# Reading an Antibody Interface on a DUF1540 Domain, One Substitution at a Time

Our target is a DUF1540 domain-containing protein from Lachnospiraceae, a small, cysteine-rich chain that may be one domain of something larger. The binder is an antibody Fv, a heavy-chain and a light-chain variable domain, each numbered sequentially from its first residue.

Target sequence: MPLLNCTVKNCLYNKDEYCAKGDILVDGRTAKKSEGTSCKSFVERRESASNSCGCGSATPHIQVECKACECTFNKEERCDAEEITIAGRNACKCSDTECGSFSVK

Starting design: VH: QVQLVQSGAEVKKPGASVKLSCKASGYTLDSYPMHWVRQAPGQSLEWLGWIIEASGYTQYSQKFQDRVTITRDTSARTSYMELSSLRSGDTAVYFCARREARKPHRAFSYWGKGTLVTVSS VL: DIQMTQSPDSLAVSLGERATINCKSSQSLYTSLVQQNLLAWYQQKPGQPPKVLIYWASTRASGVPDRFSASGSGTDFTLTISSLQAADVAVYYCHQGKVSPPTFGQGTKVEIK

Here is the predicted structure of the unmutated complex.
């Protein structure tokens, strides 16, 4: 399970630039660049809502399911990288995010 | 053993640009950010940004984002930092640095020796 | 941005005596994801890059002598050199890695009295 850093500070699961969800889905079946990928687990944090997800993780090592088959770290739809970064700023939807560690074959 | 080998000192005039290199050797992974940090004479350390070698994805300091460009050459295992519109306040030692892999302490465990850039008229 | 403030700016200590350096952050550096403070201490000698001494506020990096210790949590942190040696003459920096941009204290110069 990769060590996951996340720059998407407005995601509900973002905690100190880690992901507290415990698992994520990266999409991008046809992506040949990092911009074509996205974190499908992104949920926009709303100011009136507390972090009410009961699925918080105690570790920044995250199970990553990855649909980006052109990425060198994708092994059978799982990420086998030692460390990855999910990137995006001011995201309001999943497509505003990307896997910044994407490495094309 | 991780080593970060940086290019030699540069002397530039105000208004010019400088492009510095940092080659990673030994065991390193291309999914890890390479950070760039500078230190003006007698001053503290100042973060400029990072690049992930694998994707070319970058994040820049807001202070420098209009003047700094970080790139890489994956075949050479080399990161480049270019700073444009140089001024005398850009005189500094420029370091590349990396965090320790898979350890979530976020300290910079590996540093290049630094490259002195002197900006003078 | 998280501001990091060190005290004192400089410190003169006799050989074999205790040196104490303080660091304050403008925000808590604790994270529950690793149950640690994302605070590091670096030593820097003239003409050299910084060398990490401490990470997670109190954990010595590999190869760092036992005379270096550190404590603190939240916003207040301390680096202690229990018996200062000539080799410890350097500038010391605290650094936060919790929130981008990572930021450093202004440094504390340690000298022999």
């Amino acid at each position: 399970m990769p060590l996951l850093n996340c720059t998407v500070k407005n995601c509900l699961y973002n905690k100190d630039e880690y992901c507290a969800k415990g698992d994520i889905l990266v999409d991008g079946r046809t992506a040949k660049k990092s911009e074509g990928t996205s974190c499908k687990s992104f949920v926009e944090r709303r100011e009136s809502a507390s972090n009410s997800c009961g699925c918080g993780s105690a570790t920044p090592h995250i199970q990553v399911e990855c649909k980006a088959c052109e990425c060198t770290f994708n092994k059978e739809e799982r990420c086998d990288a030692e460390e990855i970064t999910i990137a995006g700023r001011n995201a309001c939807k999943c497509s505003d995010t990307e896997c910044g560690s994407f490495s094309v074959k | 053993q991780v080593q970060l080998v940086q290019s030699g000192a540069e002397v530039k005039k105000p208004g010019a640009s400088v492009k510095l290199s940092c080659k990673a050797s030994g065991y390193t992974l291309d999914s890890y950010p390479m950070h760039w940090v500078r230190q003006a004479p007698g001053q503290s350390l100042e973060w400029l940004g990072w690049i992930i070698e694998a994707s070319g994805y970058t994040q820049y300091s807001q202070k420098f984002q209009d003047r700094v460009t970080i790139t890489r050459d994956t075949s050479a295992r080399t990161s480049y930092m270019e700073l444009s519109s140089l001024r005398s306040g850009d005189t500094a030692v420029y370091f590349c640095a990396r965090r320790e892999a898979r350890k979530p302490h976020r300290a910079f465990s590996y540093w290049g020796k630094g490259t002195l850039v002197t900006v003078s008229s | 941005d998280i501001q990091m403030t060190q005290s004192p700016d400089s410190l003169a200590v006799s050989l074999g005596e205790r040196a104490t350096i303080n660091c304050k952050s403008s925000q808590s550096l604790y994270t529950s994801l690793v149950q640690q403070n994302l605070l590091a201490w670096y030593q820097q000698k003239p003409g050299q890059p910084p060398k990490v001494l401490i990470y997670w506020a109190s954990t010595r990096a590999s190869g760092v002598p036992d005379r270096f210790s550190a404590s603190g949590s939240g916003t207040d942190f301390t680096l202690t050199i229990s018996s200062l040696q000539a080799a410890d003459v350097a500038v010391y920096y605290c650094h936060q890695g919790k929130v981008s941009p990572p930021t450093f204290g202004q440094g504390t110069k340690v000298e022999i009295k």

Everything here, structures and effects on binding alike, is computed; none of it has been measured at the bench.

The modelled site has two halves. In one, target K15, D16, E17 and Y18 face the light chain and the tip of CDR-H3, where heavy-chain R106 reaches N5, Y18 and the backbone of D16 and E17. In the other, target E82, E83, T85 and the stretch from G100 to S103 face CDR-H1 and CDR-H2. Target P60 and H61 lie against CDR-H3. The site is rich in acids, with a few greasy patches. At each step, try guessing the result before I give it.

## Step 1: heavy-chain A54→V

A54 sits in CDR-H2, its small side chain resting on target S103. The substitution adds a little greasy bulk. By the score, it is level with the incumbent, which stays. V54 now touches target S101 as well as S103, but nearby heavy-chain Y27 loses its H-bond to target E82. The gain and the loss may offset each other.

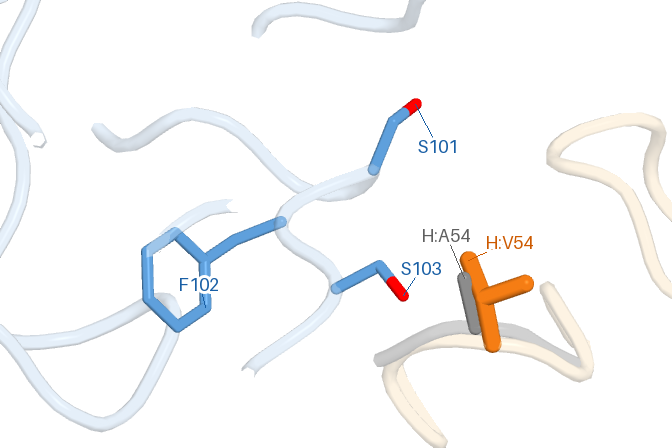
Heavy-chain A54→V beside target S101, F102 and S103, with the old side chain gray, the new one orange and the target blue. Only one of the repeated predictions is pictured each time, with dashes for its possible hydrogen bonds; the discussion ignores those that don't recur across predictions.

## Step 2: heavy-chain L29→K, D30→L and R106→E, light-chain V99→Y

L29, in CDR-H1, packs on target E82. D30 and V99 make only marginal contact. R106, in CDR-H3, holds target N5, Y18 and the backbone of D16 and E17. The set is far inferior by the score, and the incumbent stands. The model finds no reliable placement for the new residues, so there are no contacts to read. One plausible factor is that E106 brings negative charge towards target D16 and E17, but four changes came together.

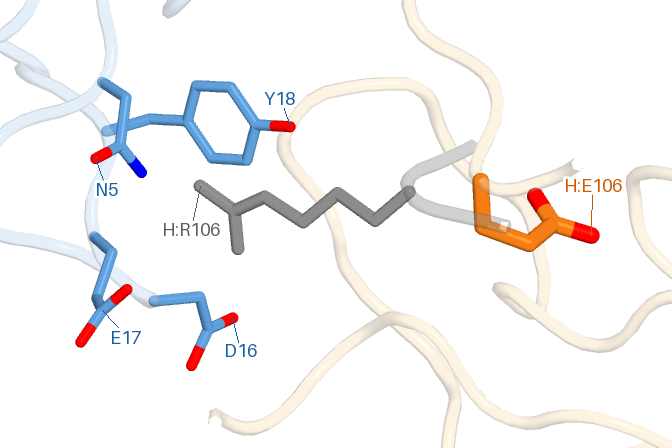
Heavy-chain R106→E near target N5, D16, E17 and Y18.

## Step 3: heavy-chain R102→G

R102, in CDR-H3, lies against target H61 and E82, and its side chain H-bonds to the backbone of E82. Glycine removes that whole side chain. The substitution comes out clearly ahead in the prediction and becomes the incumbent. The backbone of G102 now H-bonds to target H61 and E83, and heavy-chain P104 packs on H61. Perhaps losing the bulk lets the loop sit closer.

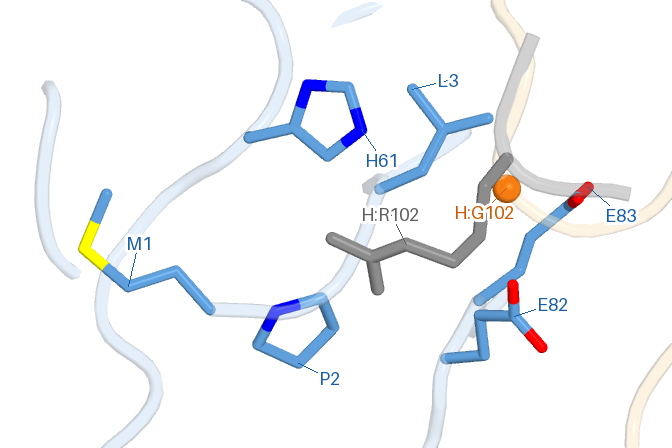
Heavy-chain R102→G near target M1, P2, L3, H61, E82 and E83.

## Step 4: light-chain L38→Y

L38, in CDR-L1, only grazes target Y18. Tyrosine is larger and brings a hydroxyl. The substitution is predicted to diminish binding, so the incumbent stays. That may surprise you, because Y38 both packs on and H-bonds to target Y18. Elsewhere, though, the heavy-chain backbone at G102 loses its bonds to H61 and E83, and S31 loses its backbone bond to S101. The larger ring may cost more across the interface than it earns locally.

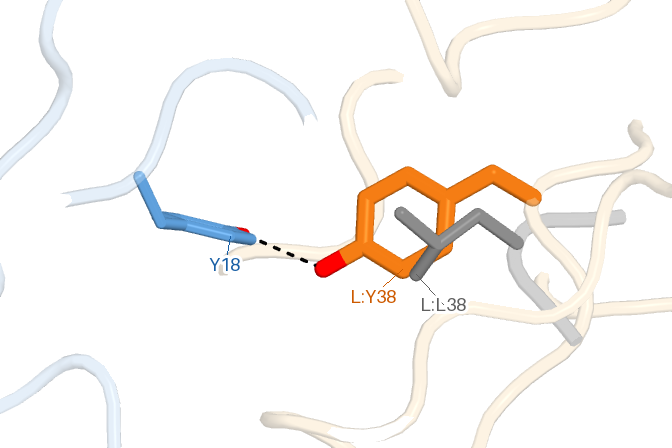
Light-chain L38→Y beside target Y18.

## Step 5: heavy-chain Y32→I

Y32, in CDR-H1, packs on target E83. Isoleucine gives up the aromatic ring and the hydroxyl. The prediction shows no real difference, and the incumbent is retained. I32 still packs on E83, while small gains and losses are scattered elsewhere. The tyrosine's ring and hydroxyl seem to contribute little here.

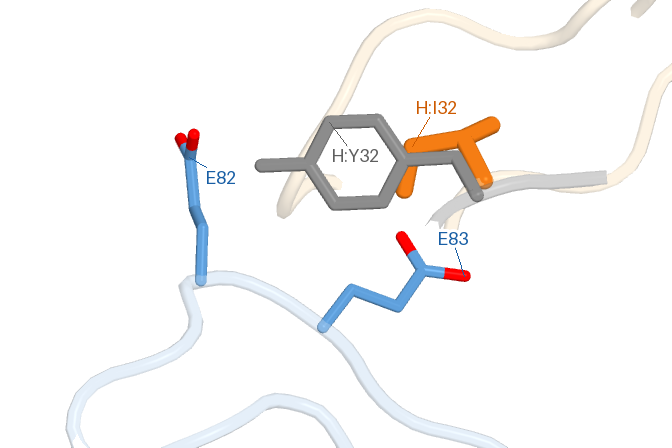
Heavy-chain Y32→I near target E82 and E83.

## Step 6: light-chain L33→V

L33, in CDR-L1, sits in a mostly greasy pocket formed by target K15, Y18, A20, A58 and T59. Valine is one carbon shorter. This substitution is superior by the score and is carried forward. V33 keeps K15, Y18, A58 and T59, and exchanges A20 for P60. A slightly smaller greasy side chain may simply fit this pocket better.

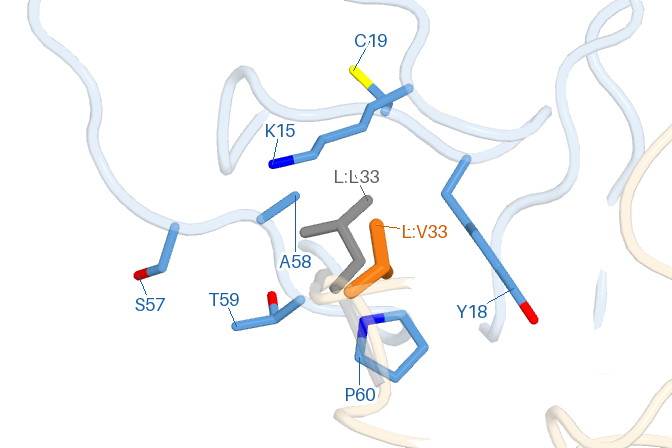
Light-chain L33→V in the pocket of target K15, Y18, C19, S57, A58, T59 and P60.

## Step 7: heavy-chain Y32→S, M34→L, E53→F and A54→S

Y32 packs on target E83 and A54 on target S103; M34 and E53 have no steady target contact. The set is predicted to boost binding and becomes the incumbent. S32 now H-bonds to E83. The side chain of S54 H-bonds to the backbone of target S101 and F102 while still packing on S103. L34 and F53 touch nothing steadily. The two new hydroxyls suit a polar surface, but the four changes were never separated, so the credit stays shared.

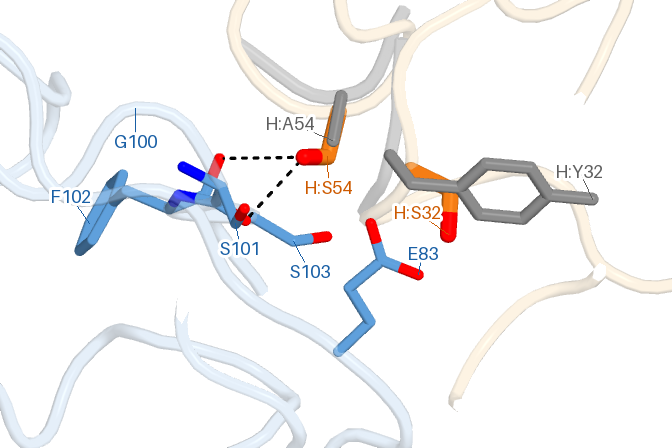
Heavy-chain Y32→S and A54→S near target E83, G100, S101, F102 and S103.

## Step 8: heavy-chain S31→L, E100→A and P104→I, light-chain V33→I

S31 packs on target F73 and S101, its side chain H-bonds to the backbone of E83, and its own backbone bonds to S101. E100 hovers near E83. P104 packs on Y18 and P60, with a backbone bond to Y18, and V33 fills its pocket. The set comes out behind in the prediction; the incumbent stays. L31 keeps only F73, I104 exchanges its packing on Y18 for L3, and I33 remains in the pocket. Leucine cannot replace serine's H-bond, which may contribute, though the set hides each share.

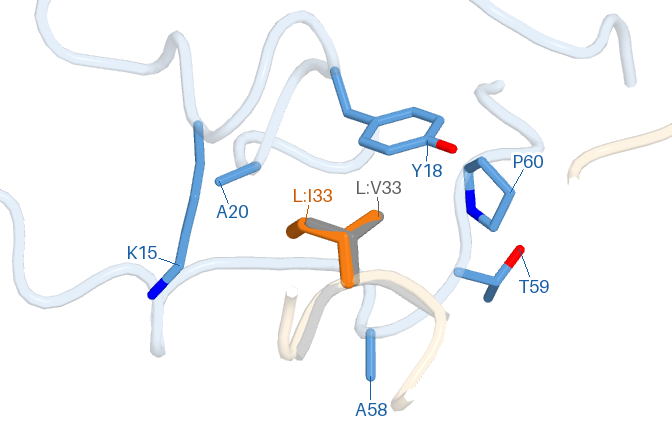
Light-chain V33→I near target K15, Y18, A20, A58, T59 and P60.

## Step 9: heavy-chain E100→R

E100, in CDR-H3, comes only loosely near target E83. Arginine reverses its charge, which sounds promising beside an acid. Yet the score barely separates the two, and the incumbent holds. R100 is just as loosely placed, apparently too far off for its charge to matter much.

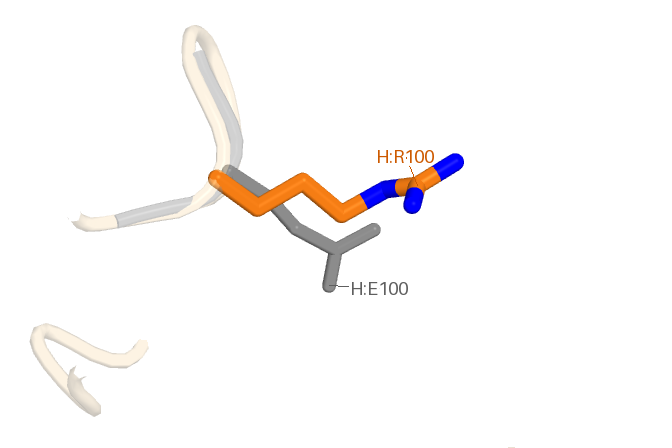
Heavy-chain E100→R, with no target residue close enough to be drawn.

## Step 10: light-chain T31→S

T31, in CDR-L1, H-bonds to and packs on target D16. Serine drops a methyl group but keeps the hydroxyl. The result is a tie in the prediction, leaving the incumbent in place. S31 on the light chain makes the same contacts with D16, which suggests that the hydroxyl matters more than the methyl.

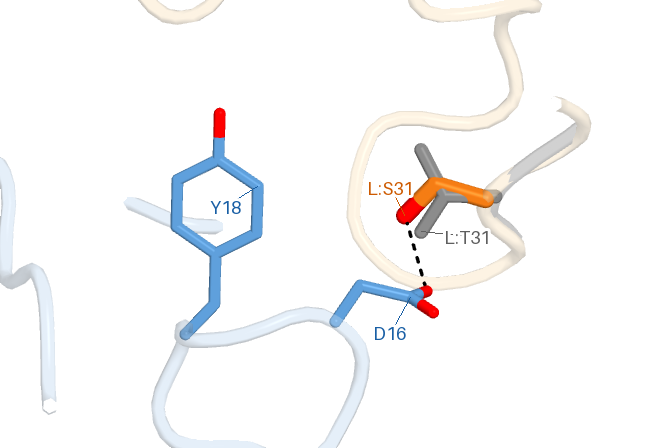
Light-chain T31→S beside target D16 and Y18.

## Step 11: heavy-chain L29→F

In the incumbent, L29 of CDR-H1 no longer has a steady target contact. Phenylalanine offers a larger, aromatic surface. By the score this is another draw, and the incumbent continues. F29 finds no steady partner either, so the extra surface appears to go unused.

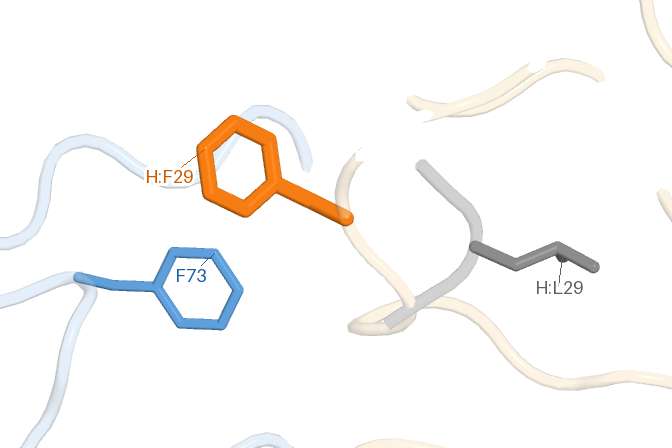
Heavy-chain L29→F near target F73, with the old binder laid onto the new pose.

## Step 12: heavy-chain G102→M

G102 has no side chain; its backbone H-bonds to target H61 and E83. Methionine adds a long, greasy one. The substitution is inferior by the score, and the incumbent stays. M102 packs on target E82, but both backbone bonds disappear. Greasy contact with an acid looks like a poor exchange for two H-bonds.

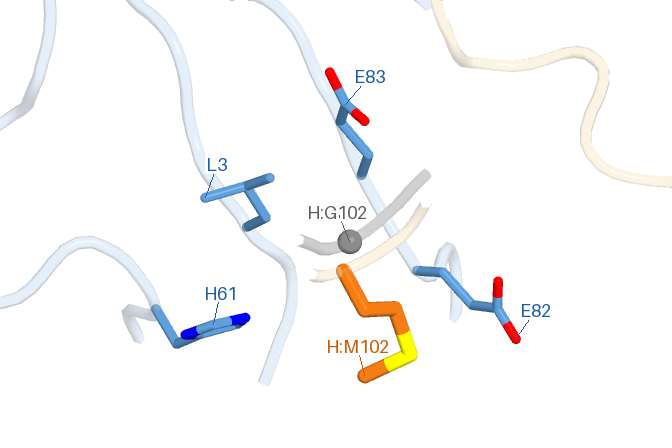
Heavy-chain G102→M near target L3, H61, E82 and E83.

## Step 13: heavy-chain S32→G, S55→D and P104→A, light-chain V33→P

S32 H-bonds to target E83. S55 H-bonds through its side chain to the backbone of G100, and backbone to backbone with F102. P104 and V33 pack as before. The set is predicted to diminish binding by a wide margin, and the incumbent stands. G32 loses its contact, A104 keeps only P60, and P33 keeps only K15 and Y18. D55 finds target S34 but sits near E98, a like charge that may hurt. No single change can be blamed.

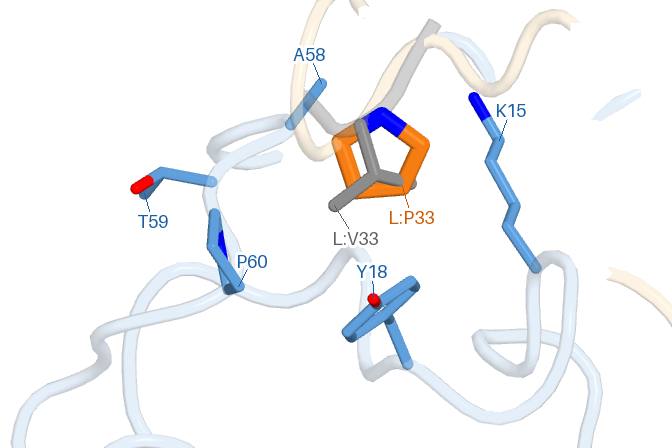
Light-chain V33→P near target K15, Y18, A58, T59 and P60.

## Step 14: heavy-chain T58→Y, P104→Y and R106→I, light-chain V34→L

T58 has no steady target contact, and V34 packs on target P60. P104 packs on Y18 and P60, while R106 H-bonds to N5 and to the backbone of D16 and E17. The set falls far behind in the prediction, so the incumbent remains. The new residues have no dependable modelled position. Isoleucine cannot supply arginine's charge or H-bonds, a possible part of the loss.

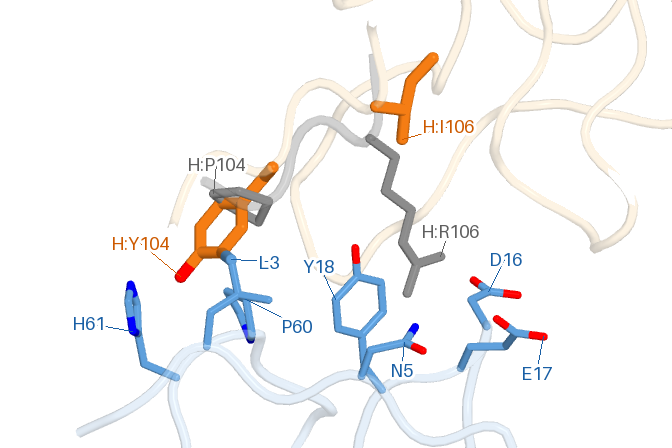
Heavy-chain P104→Y and R106→I near target L3, N5, D16, E17, Y18, P60 and H61.

## Step 15: light-chain V33→I

Here one member of step 8 returns alone. V33 packs on target K15, Y18, A58, T59 and P60. Isoleucine is neither superior nor inferior by the score to any meaningful degree, and the incumbent stays. I33 exchanges A58 and T59 for A20. The pocket seems to tolerate either branched, greasy side chain.

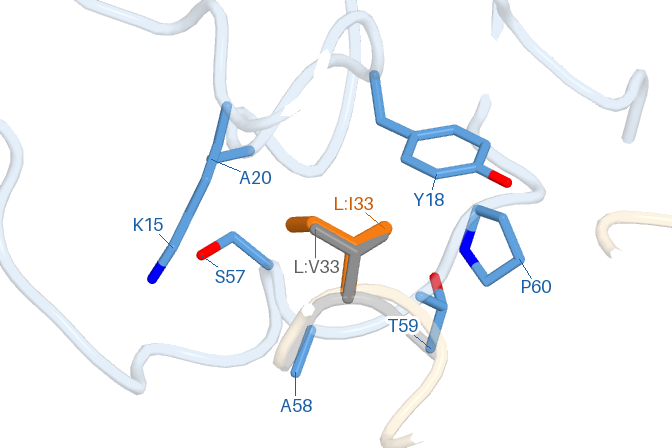
Light-chain V33→I near target K15, Y18, A20, S57, A58, T59 and P60.

## Step 16: heavy-chain S32→N, I52→R, S54→D and T58→V

S32 H-bonds to target E83, I52 packs on T85 and G100, and S54 H-bonds to the backbone of S101 and F102. T58 touches nothing steadily. The set is far inferior by the score; the incumbent stands. R52 gains several H-bonds, including one to the backbone of E83, but D54 loses both of its own and heavy-chain S31 loses most of its contacts. New bonds in one place may not repay those lost around it.

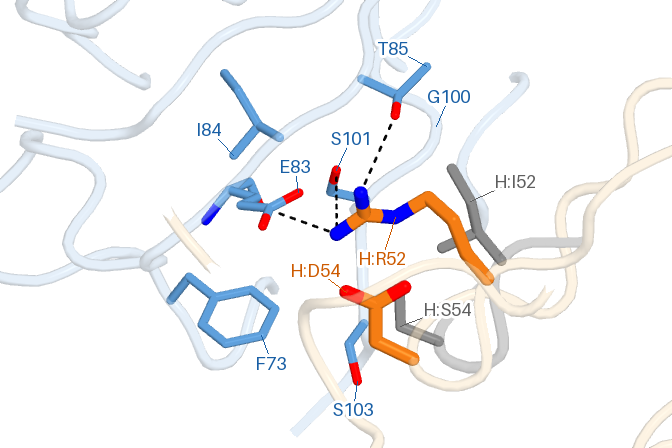
Heavy-chain I52→R and S54→D near target F73, E83, I84, T85, G100, S101 and S103.

## Step 17: heavy-chain S31→G

S31 packs on target F73 and S101, and its side chain H-bonds to the backbone of E83. Glycine erases all of that side chain. Even so, the prediction calls it even, and the incumbent stays. The backbone bond from position 31 to target S101 survives, and may be the more useful part.

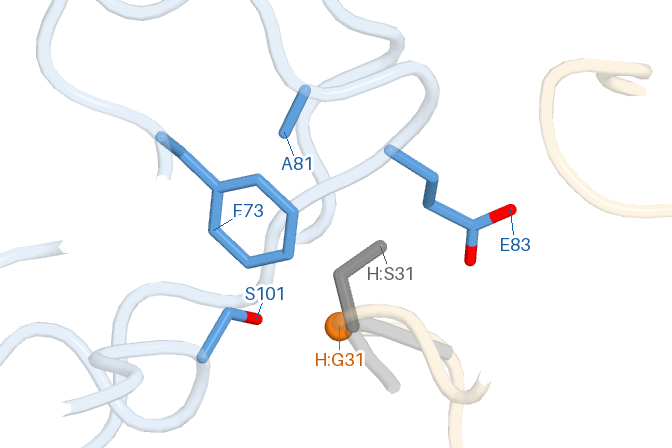
Heavy-chain S31→G near target F73, A81, E83 and S101.

## Where the incumbent ends up

The overall best is the design from step 7, carrying heavy-chain R102→G, Y32→S, M34→L, E53→F and A54→S, with light-chain L33→V. It is far superior to the starting design by the score.

Final design: VH: QVQLVQSGAEVKKPGASVKLSCKASGYTLDSSPLHWVRQAPGQSLEWLGWIIFSSGYTQYSQKFQDRVTITRDTSARTSYMELSSLRSGDTAVYFCARREAGKPHRAFSYWGKGTLVTVSS VL: DIQMTQSPDSLAVSLGERATINCKSSQSLYTSVVQQNLLAWYQQKPGQPPKVLIYWASTRASGVPDRFSASGSGTDFTLTISSLQAADVAVYYCHQGKVSPPTFGQGTKVEIK

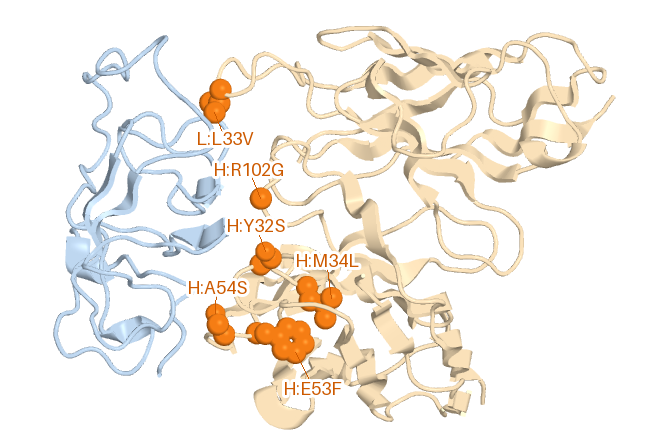
The whole final complex, target pale blue and binder pale orange, with the side chains that differ from the start as orange spheres.

## What this target wants from a binder

The clearest lesson is heavy-chain position 102. The predictions favor glycine, with both arginine and methionine behind it, so leave the backbone free to meet target H61 and E83. At light-chain 33, they favor a compact, branched, greasy residue: valine beats leucine and isoleucine matches valine, while proline appears only in a losing set.

Facing target D16, light-chain 31 wants a small hydroxyl, from threonine or serine. At light-chain 38, leucine is favored over tyrosine, despite tyrosine's extra contacts.

In CDR-H1 and CDR-H2, small polar residues look suitable at heavy-chain 32 and 54, where serines meet E83 and the backbone of S101 and F102. Their benefit was seen only in a joint change. Position 31 accepts glycine as readily as serine.

Heavy-chain I52, S55, P104 and R106 are best kept. Every replacement tried there came in a losing set, which is a caution rather than proof. R106 makes the most chemical sense, as a positive charge beside target D16 and E17.

Avoid adding acids near the target's own acids, and avoid bulk where the backbone does the bonding. Above all, don't judge a substitution by its new contacts alone: steps 4 and 16 both gain H-bonds and still fall behind in the prediction.